Reshaping a nanobody against the ribonuclease P protein component

The surface covered by this nanobody was one face of a helix near the target's C terminus, together with the loop that follows it and a nearby strand. The target was the protein component of ribonuclease P from the Patescibacteria group. Nothing here was measured in a laboratory; all structures and outcomes are model predictions.

Target sequence: MIPKDKRLISKKDFSRVFSKGRIFHGRGLSAKICRNSLEFSRFGLVISTKVSKKAVLRNKARRRLRSIVGRLLPSIKGNQDVAILARKEVLDMTFEQIETSTIHLLEKVGLLKSGDQP

Starting nanobody: QVQLQESGGGLVQAGGSLRLSCKASGIILSTLQVTWYRQAPGKERELVALISIEGITITVDSVKGRFTISRDNVQNTVYLEMNNLKPEDTAVYYCNAFDPTIFQQYWGQGTQVTVSS

Structure prediction before any mutation:
């Protein structure tokens, strides 16, 4: 799960990320990213009705993405507001396909840090 | 033909060490994102460690400081060095290679790790 203080929630913050953010594309997912003034990064998960009109499918995809991002938080750099946008393809992906694609997207945007200590 | 072969599993006492290998043929691991997953009986498969395409390594909190992932490009092999093993590390360990350019995953057959107290 993503802690509440690391969720992108307010309409103002979402609007800023969508209007000013840079966009990066991966398989099934895109990320819009915009710098914030916090020590940590915040995540918003966007699964619109264009992905599916069935709320149960959208909620399943949201839960999977929230779980994946939540587990990766220790390995993610701070100072960024990130909107992760799901595309329809995400509904046909396995959990591991979504997970590995998310990790690659985070690397592509420059958000991964080595969390390992010797 | 693409094949991933895990090896190095076995039975070990708590506090012991094992080194798992994931050797590839038919693909070049240095160009791929490689992930070790594990699955304990009755549980869902979970990510343990990964090495990204650019070489960033990540381990999950439960094994941080005990497990190390590394890559040997000459041998086309990815390793998971597991130290200070605990009974809760008992699982089948799987190697996963992901090529984002063609959106293709490859899986090994798994290697059993059993840690006795």
């Amino acid at each position: 799960m993503i802690p509440k203080d690391k969720r992108l929630i307010s309409k103002k913050d979402f609007s800023r990320v969508f209007s000013k953010g840079r966009i990066f594309h991966g398989r099934g997912l895109s990320a819009k990213i915009c710098r914030n003034s916090l020590e940590f990064s915040r995540f918003g998960l966007v699964i619109s009705t264009k992905v599916s009109k069935k709320a149960v499918l959208r909620n399943k995809a949201r839960r999977r993405l929230r779980s994946i991002v939540g587990r990766l938080l220790p390995s993610i750099k701070g100072n960024q507001d990130v909107a992760i946008l799901a595309r329809k393809e995400v509904l046909d992906m396995t959990f591991e396909q979504i997970e590995t694609s998310t990790i690659h997207l985070l690397e592509k945007v420059g958000l991964l840090k080595s969390g390992d200590q010797p | 033909q693409v094949q991933l072969q895990e090896s190095g599993g076995g039975l070990v006492q708590a506090g012991g060490s094992l080194r798992l290998s994931c050797k590839a043929s038919g693909i070049i691991l240095s160009t791929l994102q490689v992930t070790w997953y594990r699955q304990a009986p009755g549980k869902e498969r979970e990510l343990v460690a990964l090495i990204s395409i650019e070489g960033i390594t990540i381990t999950v909190d439960s094994v941080k400081g005990r497990f190390t992932i590394s890559r040997d490009n000459v041998q086309n092999t990815v390793y998971l060095e597991m130290n200070n093993l605990k009974p809760e590390d008992t699982a089948v360990y799987y190697c996963n290679a992901f090529d984002p350019t063609i959106f293709q995953q490859y899986w090994g057959q798994g290697t059993q790790v059993t840690v006795s107290s």

Numbering runs sequentially along each chain rather than following an antibody scheme. Each round mutated the best design so far, called the template, and was judged against it.

1. The first mutation was Q to T at position 105, in CDR3. Q105 had hydrogen-bonded to target T100 and the E96 backbone, and rested against Q97. It seemed that this left predicted affinity much higher, and the variant became the template. T105 only grazed target R27 and Q97, while binder Q33 gained contact with target H104. The shorter side chain may have let the binder settle better against the helix.

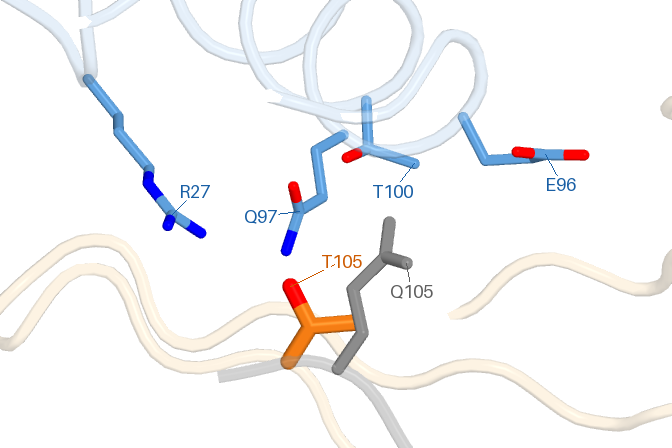
Q to T at position 105 near target R27, E96, Q97 and T100, with the old side chain gray, the new one orange and target residues blue. In every panel, a dashed line is a polar contact in that particular model; only those that persist from model to model count as bonds in the text.

2. Next came S to T at position 52, in CDR2, where serine hydrogen-bonded to target E107. In this variant, predicted recognition of the target was poorer. T52 kept the bond and pressed against E107, but binder Q33 lost its contact with target H104. The added methyl group may have nudged the binder out of place.

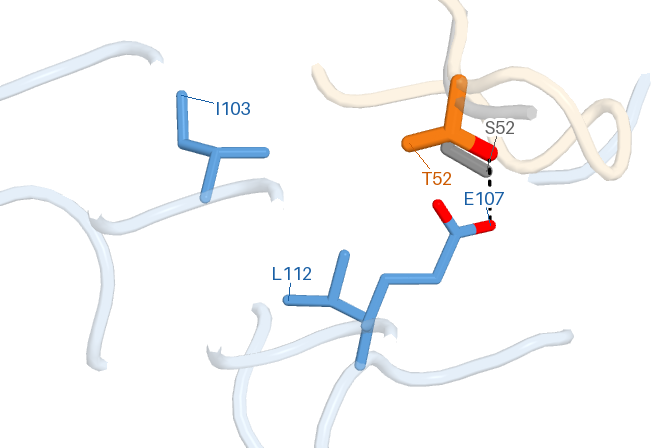
S to T at position 52, with target I103, E107 and L112.

3. N to R at position 96 replaced a residue at the base of CDR3 that only brushed target T100. As I read the prediction, this was a large loss for binding. No reliable binding arrangement emerged, so the new contacts were unknown. Arginine may have been too bulky here.

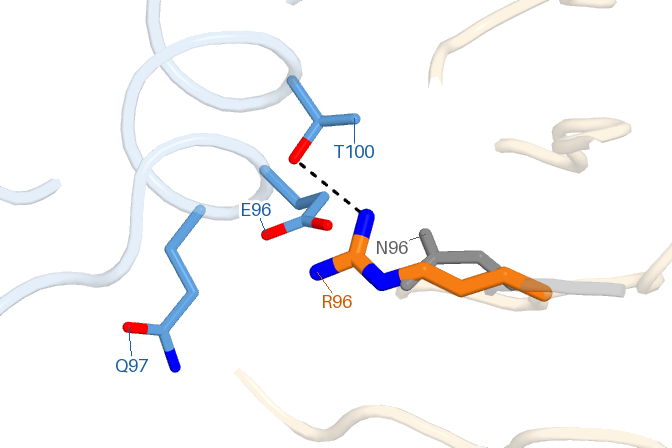
N to R at position 96, with target E96, Q97 and T100.

4. I to L at position 58 altered a CDR2 side chain lying against target S75 and L112. The computed result was weaker binding. L58 kept S75 but lost L112. Leucine matches isoleucine in size but branches farther from the backbone, so shape probably mattered.

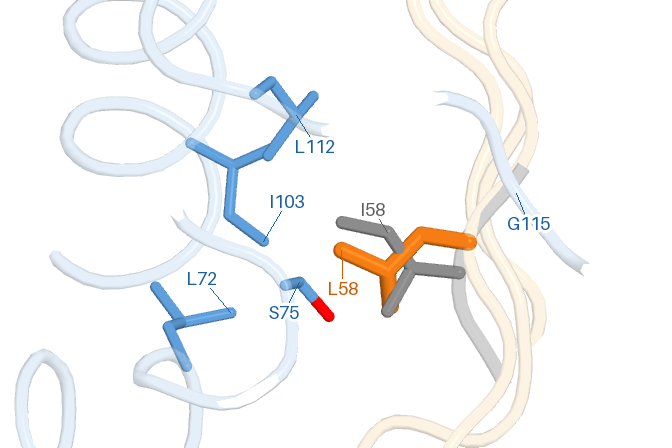
I to L at position 58, with target L72, S75, I103, L112 and G115.

5. P to Y at position 100 changed a CDR3 proline resting on target H104. This appeared to leave predicted affinity much lower. Y100 still lay against H104, so the contacts did not explain the drop. Proline restricts the backbone and may have held the loop in shape.

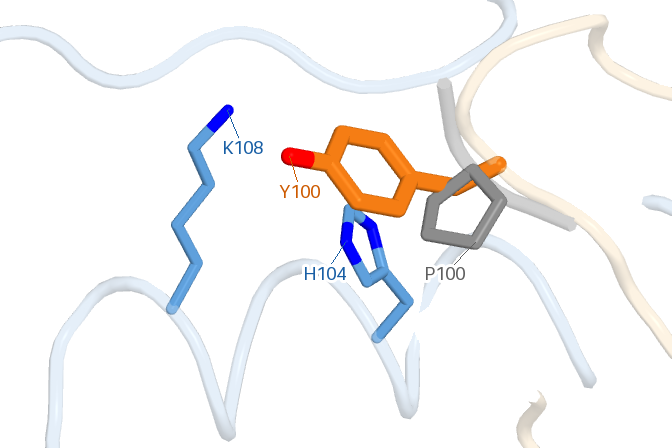
P to Y at position 100, with target H104 and K108.

6. T to R at position 57 replaced a CDR2 residue that, in this template, scarcely reached target K113 and G115. Modelled recognition was better, and the variant became the template. R57 hydrogen-bonded through its backbone to target S114, suggesting that the benefit came from main-chain placement rather than charge.

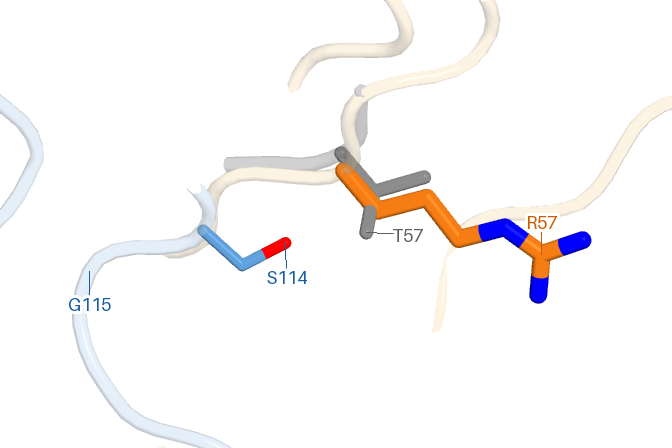
T to R at position 57, with target S114 and G115.

7. This round paired S to T at position 52 with E to K at position 54. Both old residues hydrogen-bonded to target E107; binder E54 did so through its backbone, while its side chain lay against that like-charged glutamate. To my eye, the pair was a non-event for predicted binding, and the template stayed. Both new residues bonded to and touched E107, but binder I53, I56 and R57 lost contacts with target E107, K113 and S114, respectively. Relief of charge repulsion may have offset those losses, though the pair could not establish that.

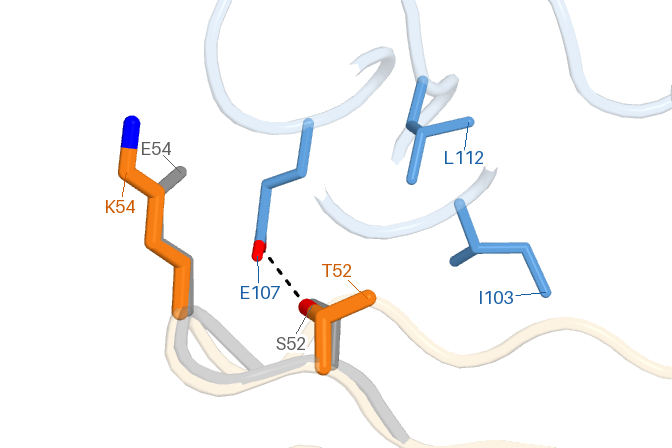
S to T at position 52 and E to K at position 54, with target I103, E107 and L112.

8. I to T at position 58 put a polar group where isoleucine touched target S75 and L112. Weaker binding was computed. T58 hydrogen-bonded to S75 and the target's G115 backbone but, like leucine, lost L112. The new bonds apparently could not replace that hydrophobic contact.

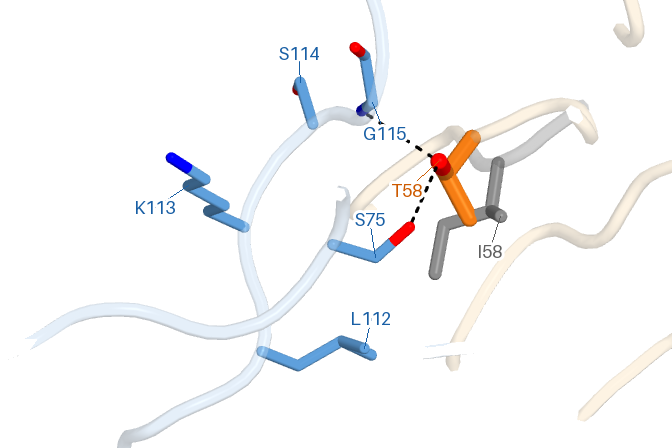
I to T at position 58, with target S75, L112, K113, S114 and G115.

9. Two CDR3 mutations came together: F to R at position 98 and F to L at position 103. Binder F98 had covered target T100, S101 and H104, while F103 lay on target G26 and R27, its backbone bonding to R27. The pair seemed to leave predicted affinity far lower. The binder shifted, R98 formed a salt bridge with target E99, and L103 touched target R27, M93 and Q97. Binder Q33 and I53 lost hydrogen bonds to the helix. The displacement probably outweighed the salt bridge, but neither mutation could be blamed alone.

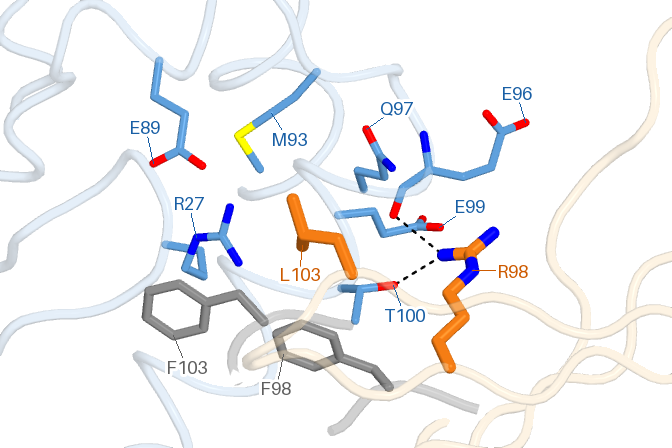
F to R at position 98 and F to L at position 103, with target R27, E89, M93, E96, Q97, E99 and T100.

10. I to S at position 53 accompanied E to K at position 54. Both old residues had offered backbone hydrogen bonds to target E107. Predicted recognition was intact, and the template stayed. S53 bonded to E107 through its side chain and K54 kept its backbone bond, while contacts with target K113, S114 and D116 disappeared. Gains and losses may have cancelled.

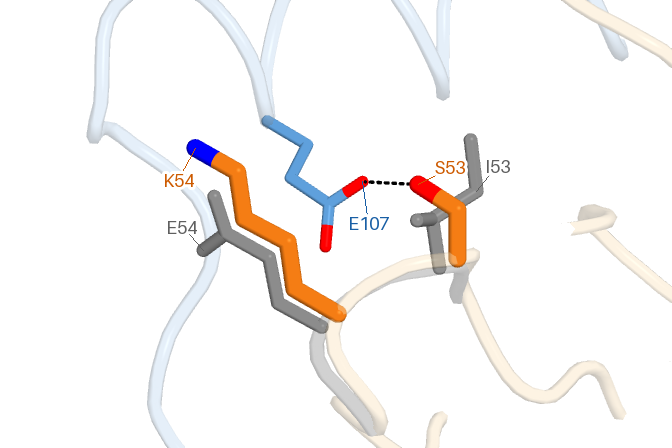
I to S at position 53 and E to K at position 54, with target E107.

11. E to K at position 54 was then made alone, reversing the charge that sat beside target E107. I read it as making no real difference to predicted binding, and it was not kept. K54 preserved the backbone bond and side-chain contact, and binder T59 gained a hydrogen bond to target D116. No salt bridge formed, so the backbone probably mattered more than the charge.

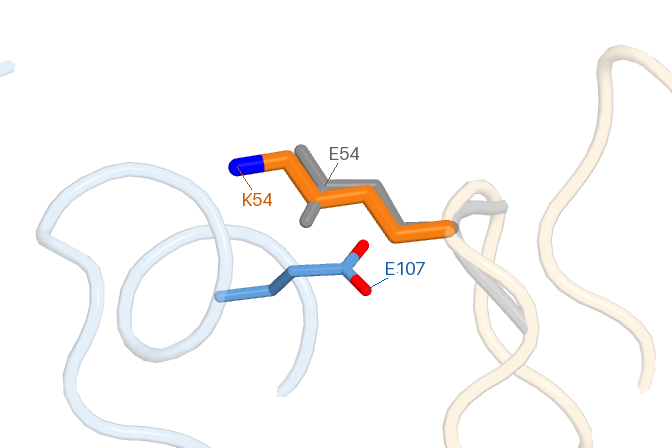
E to K at position 54, with target E107.

12. I to T at position 53 changed a residue that met target E107 only through its backbone. The calculation gave essentially unaltered binding, and the template stayed. T53 kept that bond and added another from its hydroxyl, which may have merely replaced a bond to water.

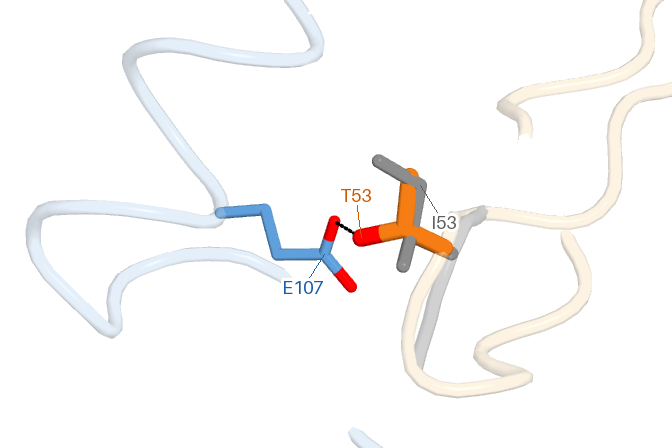
I to T at position 53, with target E107.

13. I to K at position 53 placed a positive charge on the same residue whose backbone bonded to target E107. It appeared to lower predicted affinity. K53 hardly reached E107, and the bond was gone. Since serine and threonine had both stayed bonded, losing this link was a plausible cause.

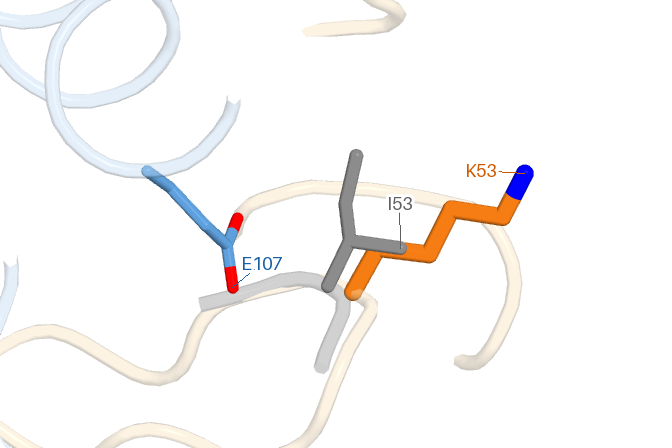
I to K at position 53, with target E107.

14. F to S at position 98 removed the ring that covered target T100, S101 and H104. Modelled recognition was far poorer. S98 only skimmed T100, the binder shifted, and its Q33 and I53 lost their hydrogen bonds to the helix. As round 9 had hinted, the ring probably held the binder in register.

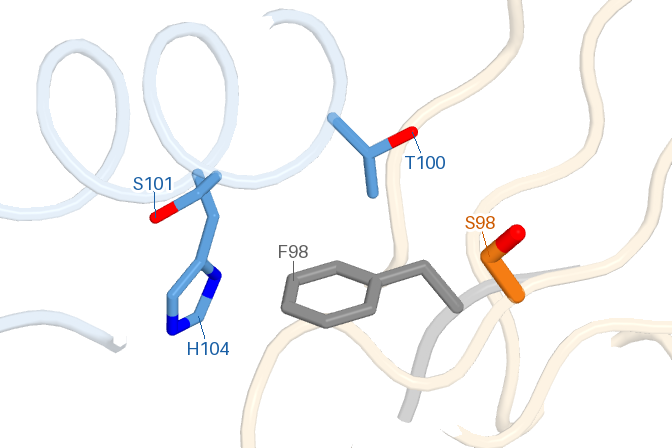
F to S at position 98, with target T100, S101 and H104.

15. R to L at position 57 took the charge from a residue whose backbone bonded to target S114. As I see it, predicted binding hardly moved, and arginine stayed. L57 made the same bond, supporting the idea that round 6 had not depended on charge.

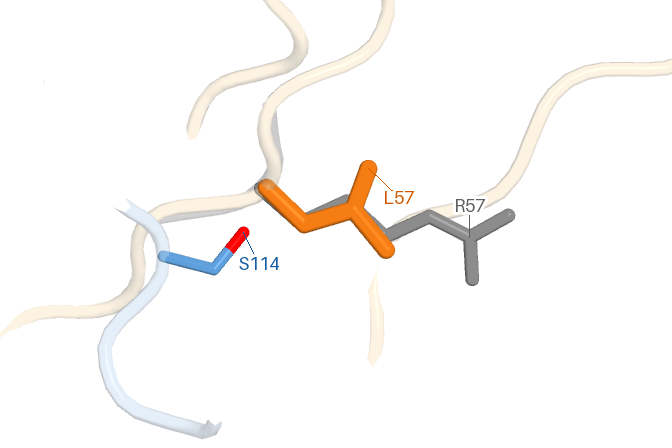
R to L at position 57, with target S114.

16. F to I at position 103 replaced the residue that lay on target G26 and R27 and bonded to R27. Computed binding was about the same, and the template stayed. I103 touched target E89 instead, suggesting that this edge of the interface could accommodate different hydrophobic contacts.

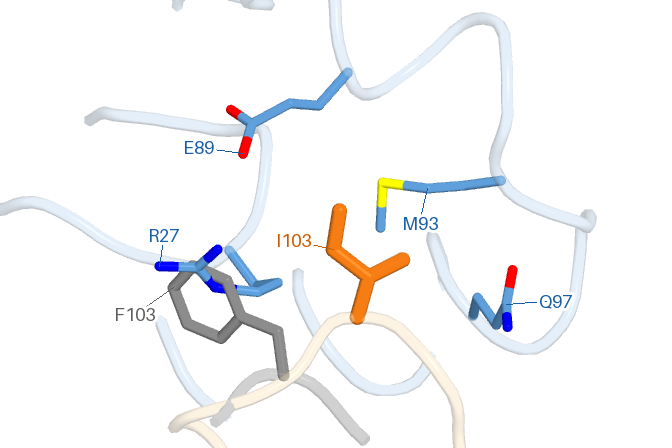
F to I at position 103, with the old binder laid onto the new pose and target R27, E89, M93 and Q97 drawn.

17. S to H at position 52 was combined with P to Q at position 100. The serine had bonded to target E107, and the proline had rested on target H104. Together the mutations seemed to leave predicted affinity much lower. The model found no dependable placement for the binder. Crowding at binder position 52, a looser CDR3, or both could have been responsible.

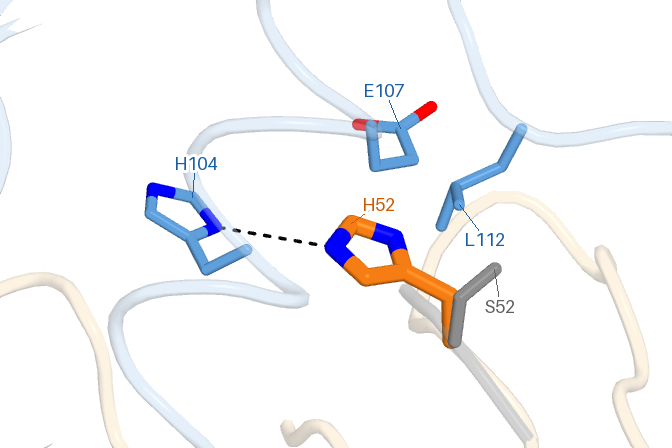
S to H at position 52, with target H104, E107 and L112.

18. I to V at position 58 joined F to I at position 103. The old residues had touched target S75 and L112, and target G26 and R27, respectively. Predicted recognition held steady, and the template stayed. V58 kept both partners, I103 touched target R27 and E89, and binder R57 gained a backbone bond to target G115. Valine, nonpolar and branched like isoleucine, apparently preserved the fit that leucine and threonine had lost.

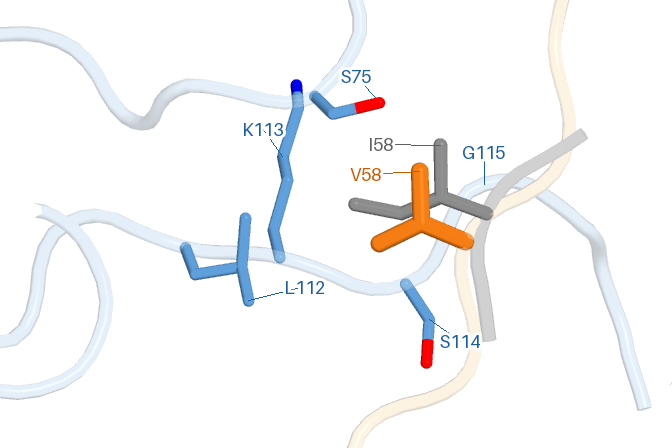
I to V at position 58, with target S75, L112, K113, S114 and G115.

19. L to K at position 29, in CDR1, was paired with E to K at position 54. Binder L29 had no lasting target contact, while E54 touched and bonded to target E107. I read the pair as a gain for predicted binding, and it became the template. K29 also stayed clear of the target, K54 kept the E107 contacts, and binder F98 lost target T100 and S101, so contacts did not explain the gain. Because K54 alone had been neutral, K29 probably contributed, by itself or in combination.

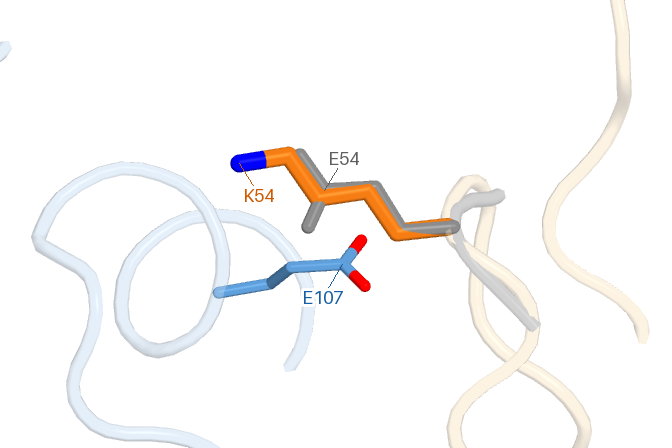
E to K at position 54, with target E107.

The best design carried Q to T at position 105, T to R at position 57, L to K at position 29 and E to K at position 54. It was predicted to bind far better than the start, with a confidently modelled interface.

Final nanobody: QVQLQESGGGLVQAGGSLRLSCKASGIIKSTLQVTWYRQAPGKERELVALISIKGIRITVDSVKGRFTISRDNVQNTVYLEMNNLKPEDTAVYYCNAFDPTIFQTYWGQGTQVTVSS

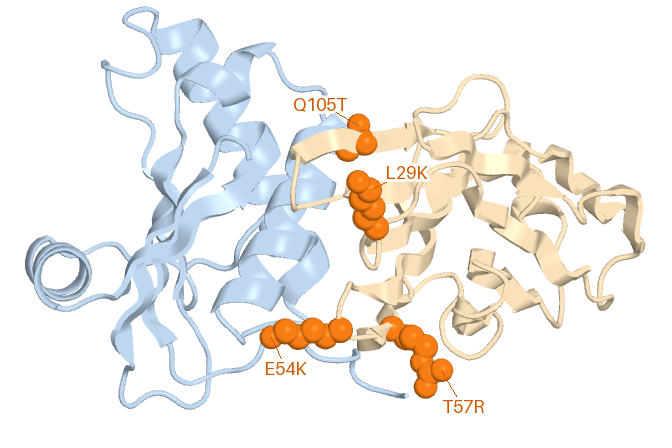
The final complex, with the target pale blue, the binder pale orange and side chains differing from the start as orange spheres.

Against the target helix, the predictions favored an aromatic ring at binder position 98 and proline at 100, both on target H104, with threonine rather than glutamine at 105. Binder Q33, Y37, L47, L50 and W107 also lined this helix but were never varied. Around target E107, the predictions favored a small serine at binder position 52 and preserved hydrogen bonds from 53 and 54. The following target loop suited a backbone bond from binder position 57 and a nonpolar, beta-branched side chain at 58 that reached L112. Binder position 103 accepted phenylalanine or isoleucine.

The predictions argued against arginine at binder position 96, lysine at 53, leucine or threonine at 58, and replacing F98 or P100. Extra hydrogen bonds or a salt bridge did not rescue variants that had lost their hydrophobic fit.